Student: The target is bacterial holo-[acyl-carrier-protein] synthase: MIVGLGIDLAEVPRIRASMERYGERFLARIYTEAERRYCATKRYPEQNLAARFAAKEAAAKALGTGISRGVGWQDLEVQRTPGRPPQMVLHGRARVLADALGVARISLSVTHTDAYATAVVIFEGMAP

The starting nanobody, numbered sequentially along its chain, is: QVQLVESGGGLVQAGDSLRLSCAASGLTFSLYEMGWFRQAPGREREFVASILGDGTTFYGTDSVKGRFAISRDNAKNTMYLQMNSLKPEDTAVYYCAAVRESSVSLDFDYWGQGTQVTVSS

Folding the sequences together gives this model.
């Protein structure tokens, strides 16, 4: 049973502009160290950062909270295992709320171009 | 109503130390990134340092990072700037600033009135 769904679209140029304006303050605010390390290895880090930004927003929408009520940006982590698709991992308050909703599985899909990144997050409970 | 009040400025000699304080009221302090900026006459306002609620720090230039240390005491709603080995070029008005950590925009929303630091040779 689907218990939450979120979608988000992020503009790559806005992510680039935030990086230029705020530097490490922006990255440290939004992304975990692991996410920053992963994106830094990519030919186009801004596209990968925008995808994670969209994924975090989508996960927050699926929770029903947005980035609020104790749910922080770094509580909504995109993890990548080599050879496997990216996964949404919840920490802290986000995990507490997801458990309260009965979330048993989290599905994440992301895509990006040079201008946009989008993400979909689906929370599923146990099937009846 | 948010208020930020700086203190600890003054006239000192090159090589001296000063500790600036910023007392905050009207906000949930631990949820805010706190920062120090400075502005010398005829120059643009310059980022000096900032600190997150969890104590993570950022510094504007290498020359500041080696001599200045930002800290905060969340129980006292107070942020500090320890300035060591002061130089005449550190002469400026120092401003306290705050922005909510949940904001994607990291522009500082609240500002103090500033405290003058003057370093004579």
């Amino acid at each position: 049973m689907i218990v939450g769904l979120g979608i988000d679209l992020a503009e790559v140029p806005r992510i680039r502009a935030s990086m230029e304006r705020y530097g490490e303050r922006f990255l440290a605010r939004i992304y975990t160290e692991a996410e920053r390390r992963y994106c830094a290895t990519k030919r186009y880090p801004e596209q990968n950062l925008a995808a994670r930004f969209a994924a975090k927003e989508a996960a927050a929408k699926a929770l029903g909270t947005g980035i609020s009520r104790g749910v922080g940006w770094q509580d909504l982590e995109v993890q990548r295992t080599p050879g496997r698709p990216p996964q949404m991992v919840l920490h802290g308050r986000a995990r507490v709320l997801a458990d309260a909703l009965g979330v048993a599985r989290i599905s994440l899909s992301v895509t990006h171009t040079d201008a946009y990144a989008t993400a979909v997050v689906i929370f599923e409970g146990m099937a009846p | 109503q948010v208020q930020l009040v700086e203190s600890g400025g003054g006239l000192v000699q090159a090589g001296d130390s000063l500790r600036l304080s910023c007392a905050a009221s009207g906000l949930t302090f631990s949820l805010y990134e706190m920062g120090w900026f400075r502005q010398a006459p005829g120059r643009e306002r310059e980022f000096v340092a900032s600190i997150l609620g969890d104590g993570t720090t950022f510094y504007g230039t290498d020359s500041v990072k080696g001599r200045f240390a930002i800290s905060r005491d969340n129980a006292k709603n107070t942020m500090y700037l320890q300035m060591n080995s002061l130089k005449p070029e550190d002469t400026a008005v120092y401003y306290c600033a705050a922005v909510r950590e949940s904001s994607v925009s990291l522009d500082f929303d609240y500002w103090g009135q500033g405290t003058q630091v003057t370093v004579s040779s």

All structures and binding effects here are computer predictions rather than measurements.

Does S50D/V104L leave binding intact?

Tutor: No, it is predicted to impair binding. The binder's Val104, in CDR3, rests against the target's Phe53 and Trp73, while Ser50, in CDR2, grazes target Arg25. The larger leucine may fit those rings poorly, but this candidate has no reliable placement, so neither mutation can be singled out.

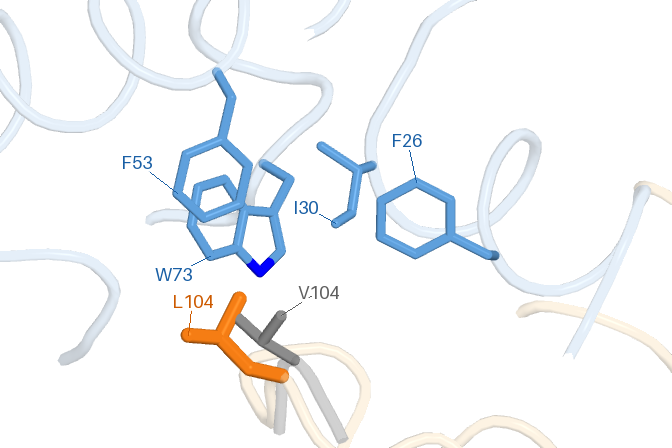
V104L beside target Phe26, Ile30, Phe53 and Trp73, with the old side chain gray, the new one orange and target residues blue. These views use one predicted model apiece and draw its polar contacts as dashes; the discussion ignores those that don't recur across predictions.

Student: Is V99I/E101Y an upgrade?

Tutor: No, a predicted downgrade. In the parent's CDR3, Val99 brushes target Arg25 and Arg29, and Glu101 makes a backbone hydrogen bond to that same Arg29. The new contacts are uncertain, though adding bulk and removing an acid near arginines could both hurt.

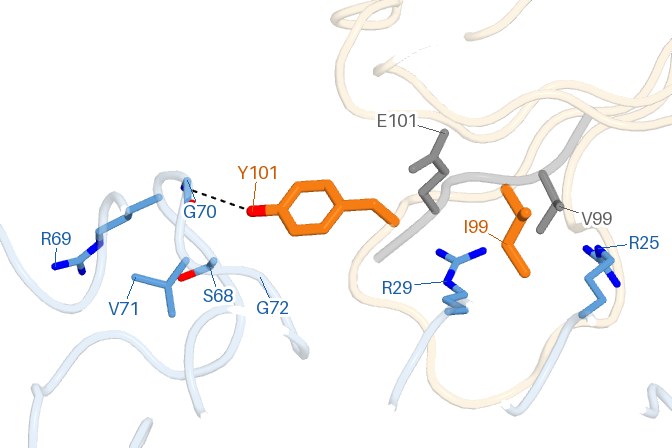
V99I/E101Y with target Arg25, Arg29 and the stretch from Ser68 to Gly72.

Student: Does V99G/S105D bring about stronger binding than the parent's?

Tutor: No, modelled binding weakens. The binder's Val99 and Ser105 make only glancing contact, the latter with target Tyr22, so the old contacts explain little and the new ones are unresolved. Glycine might make CDR3 too flexible.

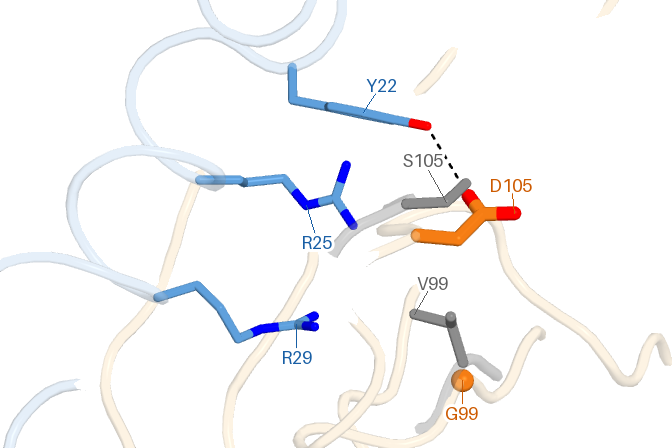
V99G/S105D with target Tyr22, Arg25 and Arg29.

Student: True or false: L31Y/R100S strengthens binding to the target.

Tutor: True, predicted binding improves. Leu31, in CDR1, has no consistent partner, whereas Tyr31 lies against Gly70 in a target loop, where the lack of a side chain can let a ring approach the backbone. Ser100 keeps the backbone hydrogen bond to target Arg29 while shedding a positive charge near it. Either mutation could be responsible, and this candidate becomes the parent.

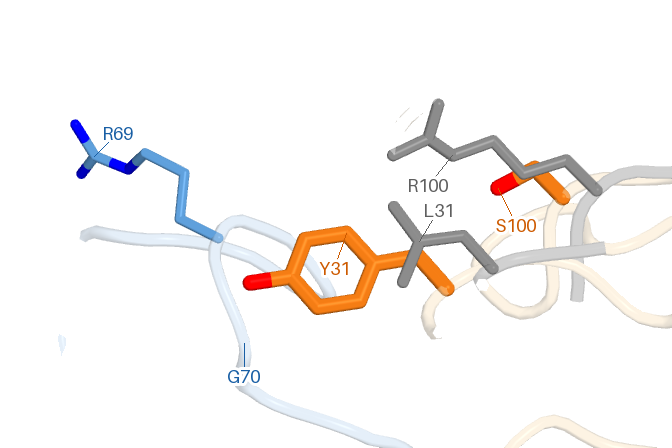
L31Y/R100S with target Arg69 and Gly70.

Student: What's the effect of S103D/F108V on binding?

Tutor: Negative, and strongly so in the prediction. In the parent's CDR3, Ser103 has a backbone hydrogen bond to target Arg29, and Phe108 leans on target Arg25. Valine offers an arginine much less surface than a ring does, which may matter, but no dependable complex emerges.

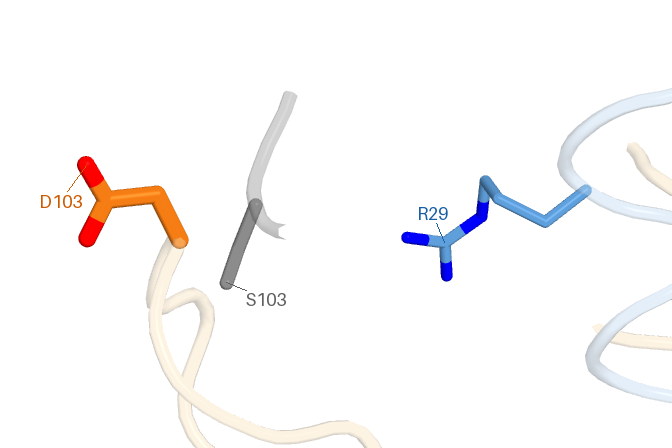
S103D with target Arg29.

Student: What verdict would you give E33Q/E101I?

Tutor: Unfavourable; computed binding drops sharply. Glu33, in CDR1, forms salt bridges with the target's helical Arg25 and Arg29. This parent's Glu101 rests on Arg29 too, with backbone hydrogen bonds to it and to target Trp73. The new arrangement is unclear, but neither replacement can balance those positive charges.

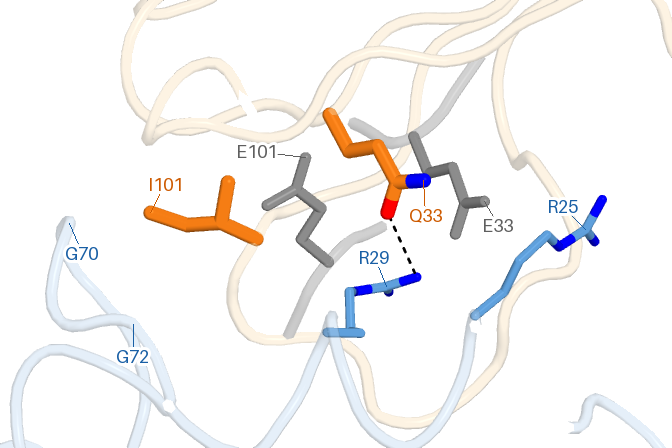
E33Q/E101I with target Arg25, Arg29, Gly70 and Gly72.

Student: Does E33Q/L52K leave binding intact?

Tutor: No, it severely impairs predicted binding. Glutamine removes the charge behind the binder's Glu33 salt bridges, and lysine replaces CDR2's Leu52, which just reaches target Ala28. There is no trustworthy structure to inspect, but a more positive binder plausibly suits this arginine-rich helix less well.

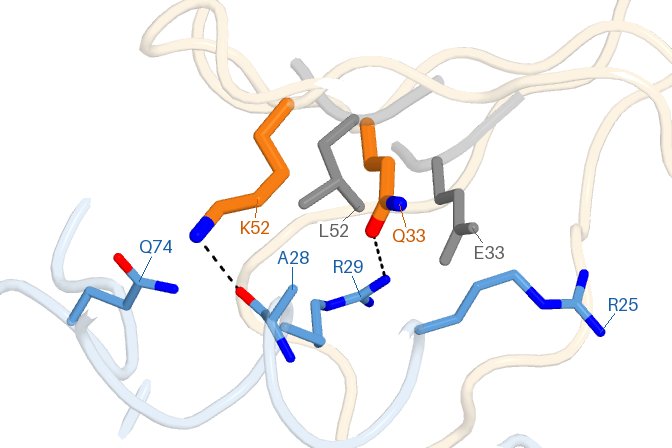
E33Q/L52K with target Arg25, Ala28, Arg29 and Gln74.

Student: Is S50W/F108W an upgrade?

Tutor: No, a large predicted downgrade. The binder's Ser50 skims target Arg25, and its Phe108 sits against the same residue. Tryptophans may crowd that space, although this candidate cannot be placed well enough to tell.

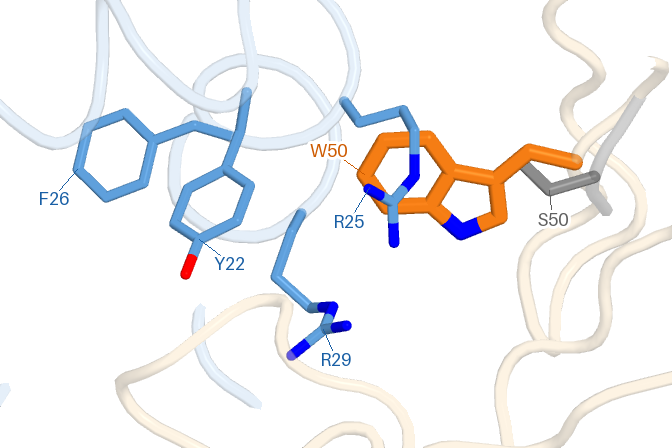
S50W laid onto the parent's pose, with target Tyr22, Arg25, Phe26 and Arg29.

Student: Does S50G/F58L give stronger binding than the parent's?

Tutor: No, computed binding weakens greatly. Phe58, in CDR2, lies across target Glu24, Arg25 and Ala28. Leucine may cover that helix less well, and glycine in place of the lightly contacting Ser50 may loosen the binder's backbone. Where either new residue ends up is uncertain.

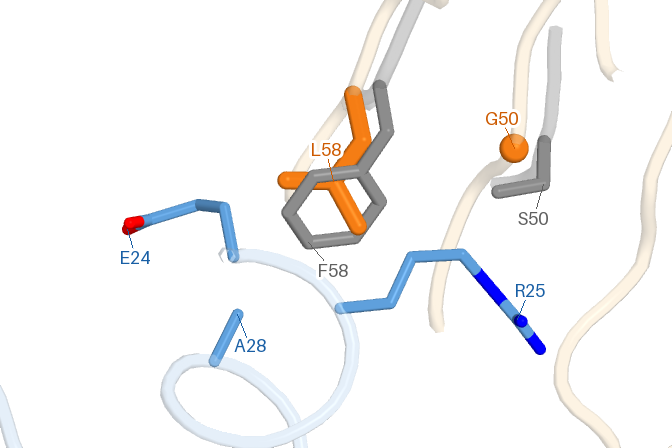
S50G/F58L with target Glu24, Arg25 and Ala28.

Student: True or false: Y31Q/E101L strengthens binding.

Tutor: False; predicted binding gets weaker. The binder's Gln31 loses the contact that tyrosine makes with target Gly70. Leu101 still rests on target Arg29, but the backbone hydrogen bonds to Arg29 and Trp73 are gone. That fits a useful role for the ring at 31, although the losses at 101 could equally account for it.

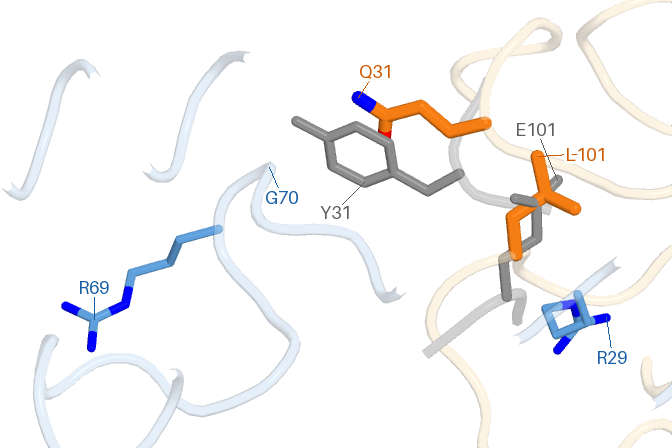
Y31Q/E101L with target Arg29, Arg69 and Gly70.

Student: What's the effect of E33D/D107E?

Tutor: Negative, by a wide predicted margin. The parent's Glu33 pairs with target Arg25 and Arg29. Its Asp107, in CDR3, forms a salt bridge with target Arg21 and both touches and hydrogen-bonds to target Tyr22. The mutations keep both charges, yet no convincing complex forms, suggesting that side-chain length matters at one or both positions.

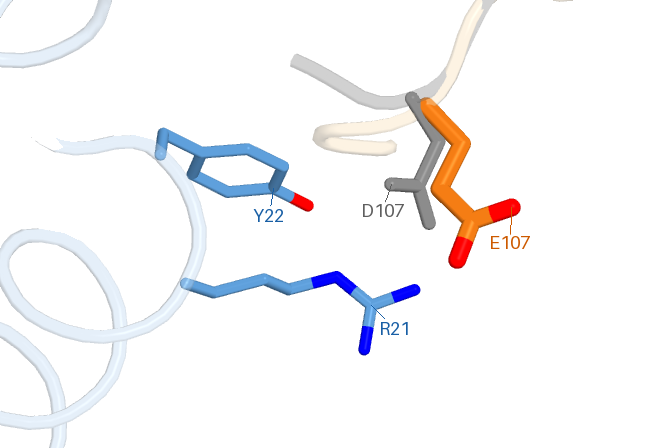
D107E laid onto the parent's pose, with target Arg21 and Tyr22.

Student: What's your verdict on L52M/F108R?

Tutor: Unfavourable; modelled binding falls steeply. Methionine is a mild change for the binder's Leu52, at the edge of target Ala28. Arginine at 108, however, puts a positive charge where a ring meets target Arg25. Repulsion is a reasonable guess, with no reliable geometry to confirm it.

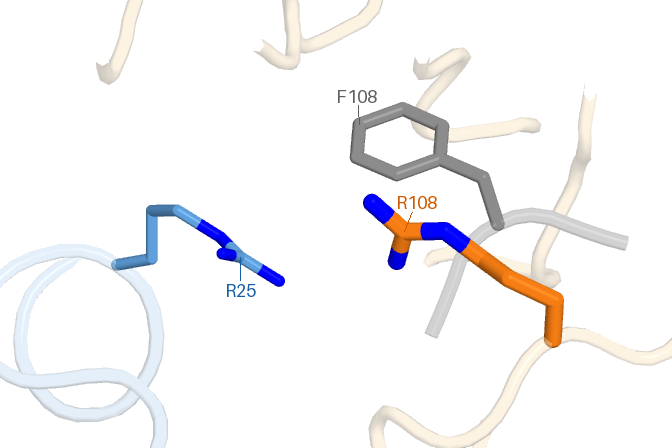
F108R with target Arg25.

Student: Does S100D/E101L leave binding intact?

Tutor: No, it is expected to impair binding badly. Both binder positions make backbone hydrogen bonds to target Arg29 in the parent, and their new contacts are unknown. An acid at 100 might seem attractive near arginine, but shifting the charge from 101 may disturb how CDR3 sits.

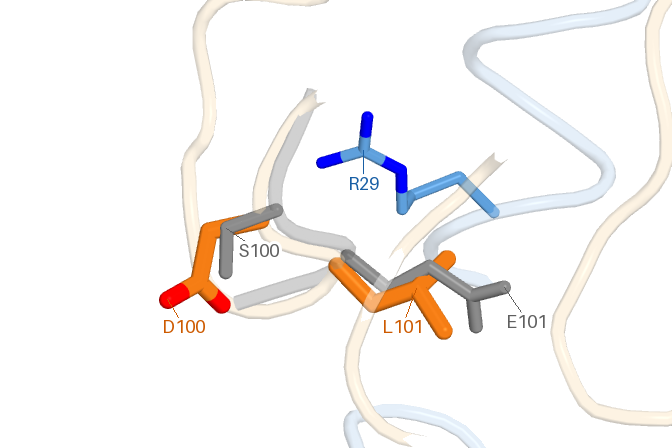
S100D/E101L with target Arg29.

Student: Is E101I/D107H an upgrade?

Tutor: No, a major downgrade in the prediction, with no settled binding position. The binder gives up Glu101, which contacts target Arg29 and Trp73, and Asp107, which engages target Arg21 and Tyr22. Histidine cannot replace that salt bridge, so lost charge pairing is a likely contributor.

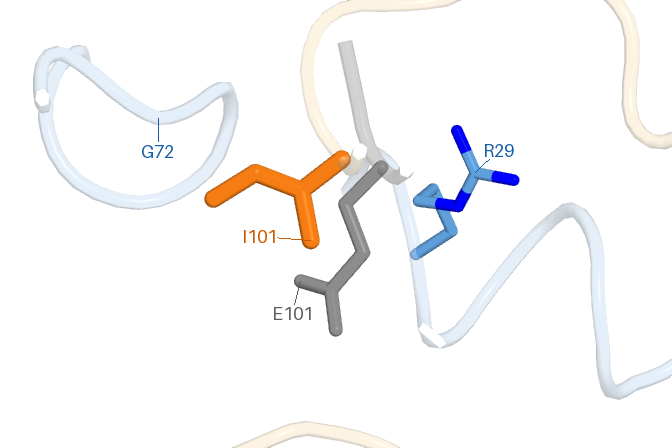
E101I with target Arg29 and Gly72.

Student: Does F58N/L106E bring stronger binding than the parent's?

Tutor: No, predicted binding is far weaker. Leu106, in CDR3, nestles among target Tyr22, Arg25, Phe26 and Arg29, with a backbone hydrogen bond to Arg25. Those rings and arginine stems probably prefer a hydrophobic partner despite the nearby charges. Asparagine also removes the binder's Phe58 ring from the target helix, and neither new side chain can be located with confidence.

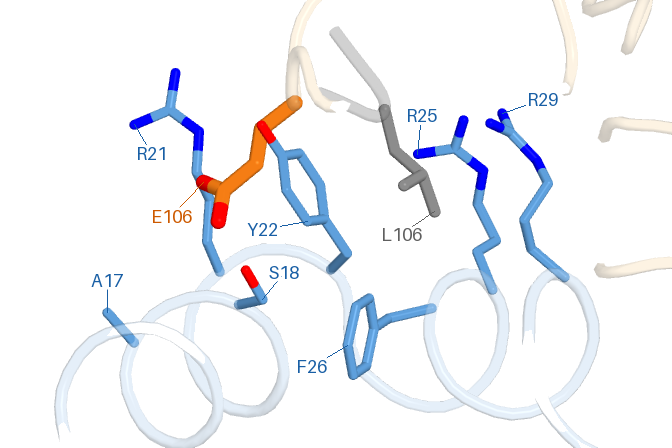
L106E laid onto the parent's pose, with target residues including Tyr22, Arg25, Phe26 and Arg29.

Student: True or false: L52F/S105N strengthens binding.

Tutor: True, predicted binding improves greatly. Where the binder's Leu52 only grazes target Ala28, Phe52 lies against both Ala28 and Arg29. Asn105 hydrogen-bonds to target Tyr22, as Ser105 does in this parent. Elsewhere, binder Val104 gains packing against target Phe53, while Glu101 loses its backbone hydrogen bond to target Arg29. Better coverage of the helix by the ring is a plausible explanation, but the mutations arrive together, and both are kept.

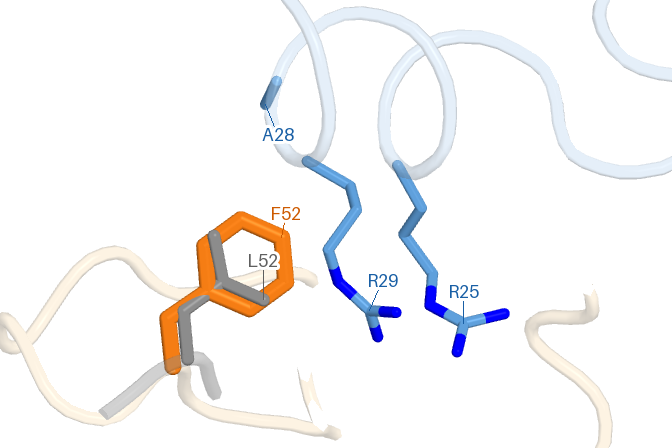
L52F with target Arg25, Ala28 and Arg29.

Student: Which design is best overall?

Tutor: That candidate, carrying L31Y/L52F/R100S/S105N. It is predicted to bind far better than the starting nanobody, with moderate confidence in its interface. Its sequence is: QVQLVESGGGLVQAGDSLRLSCAASGLTFSYYEMGWFRQAPGREREFVASIFGDGTTFYGTDSVKGRFAISRDNAKNTMYLQMNSLKPEDTAVYYCAAVSESSVNLDFDYWGQGTQVTVSS

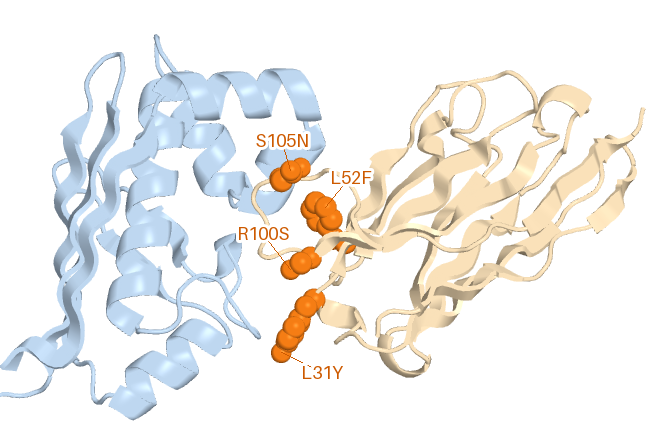
The final complex, with the target pale blue, the binder pale orange and the side chains of L31Y/L52F/R100S/S105N as orange spheres.

Student: So what does this target want from a binder?

Tutor: The predictions favour acids that reach its helical arginines, surrounded by rings and hydrophobic side chains. Binder Glu33 pairs with target Arg25 and Arg29, and binder Asp107 with target Arg21. The binder's Phe52, Phe58 and Phe108 cover the target surface from Glu24 to Arg29, while its Tyr31 meets the target loop at Arg69 and Gly70.

In CDR3, they favour aliphatic Val104 against target Phe53 and Trp73, and Leu106 beside target Tyr22 and Phe26. Small polar residues complete the fit: binder Ser100 and Ser103 make backbone hydrogen bonds to target Arg29, Ser102 makes one to target Trp73, and Asn105 hydrogen-bonds to target Tyr22. Binder Glu101 also looks worth keeping, since every candidate replacing it fares worse.

The predictions argue against neutralising or resizing the salt-bridging acids, putting positive charge at binder positions 52 or 108, shrinking the contacting rings, or charging position 106. Adding acids indiscriminately is not favoured either, despite all those arginines. Because every candidate changes two residues, these preferences for individual positions remain inferences.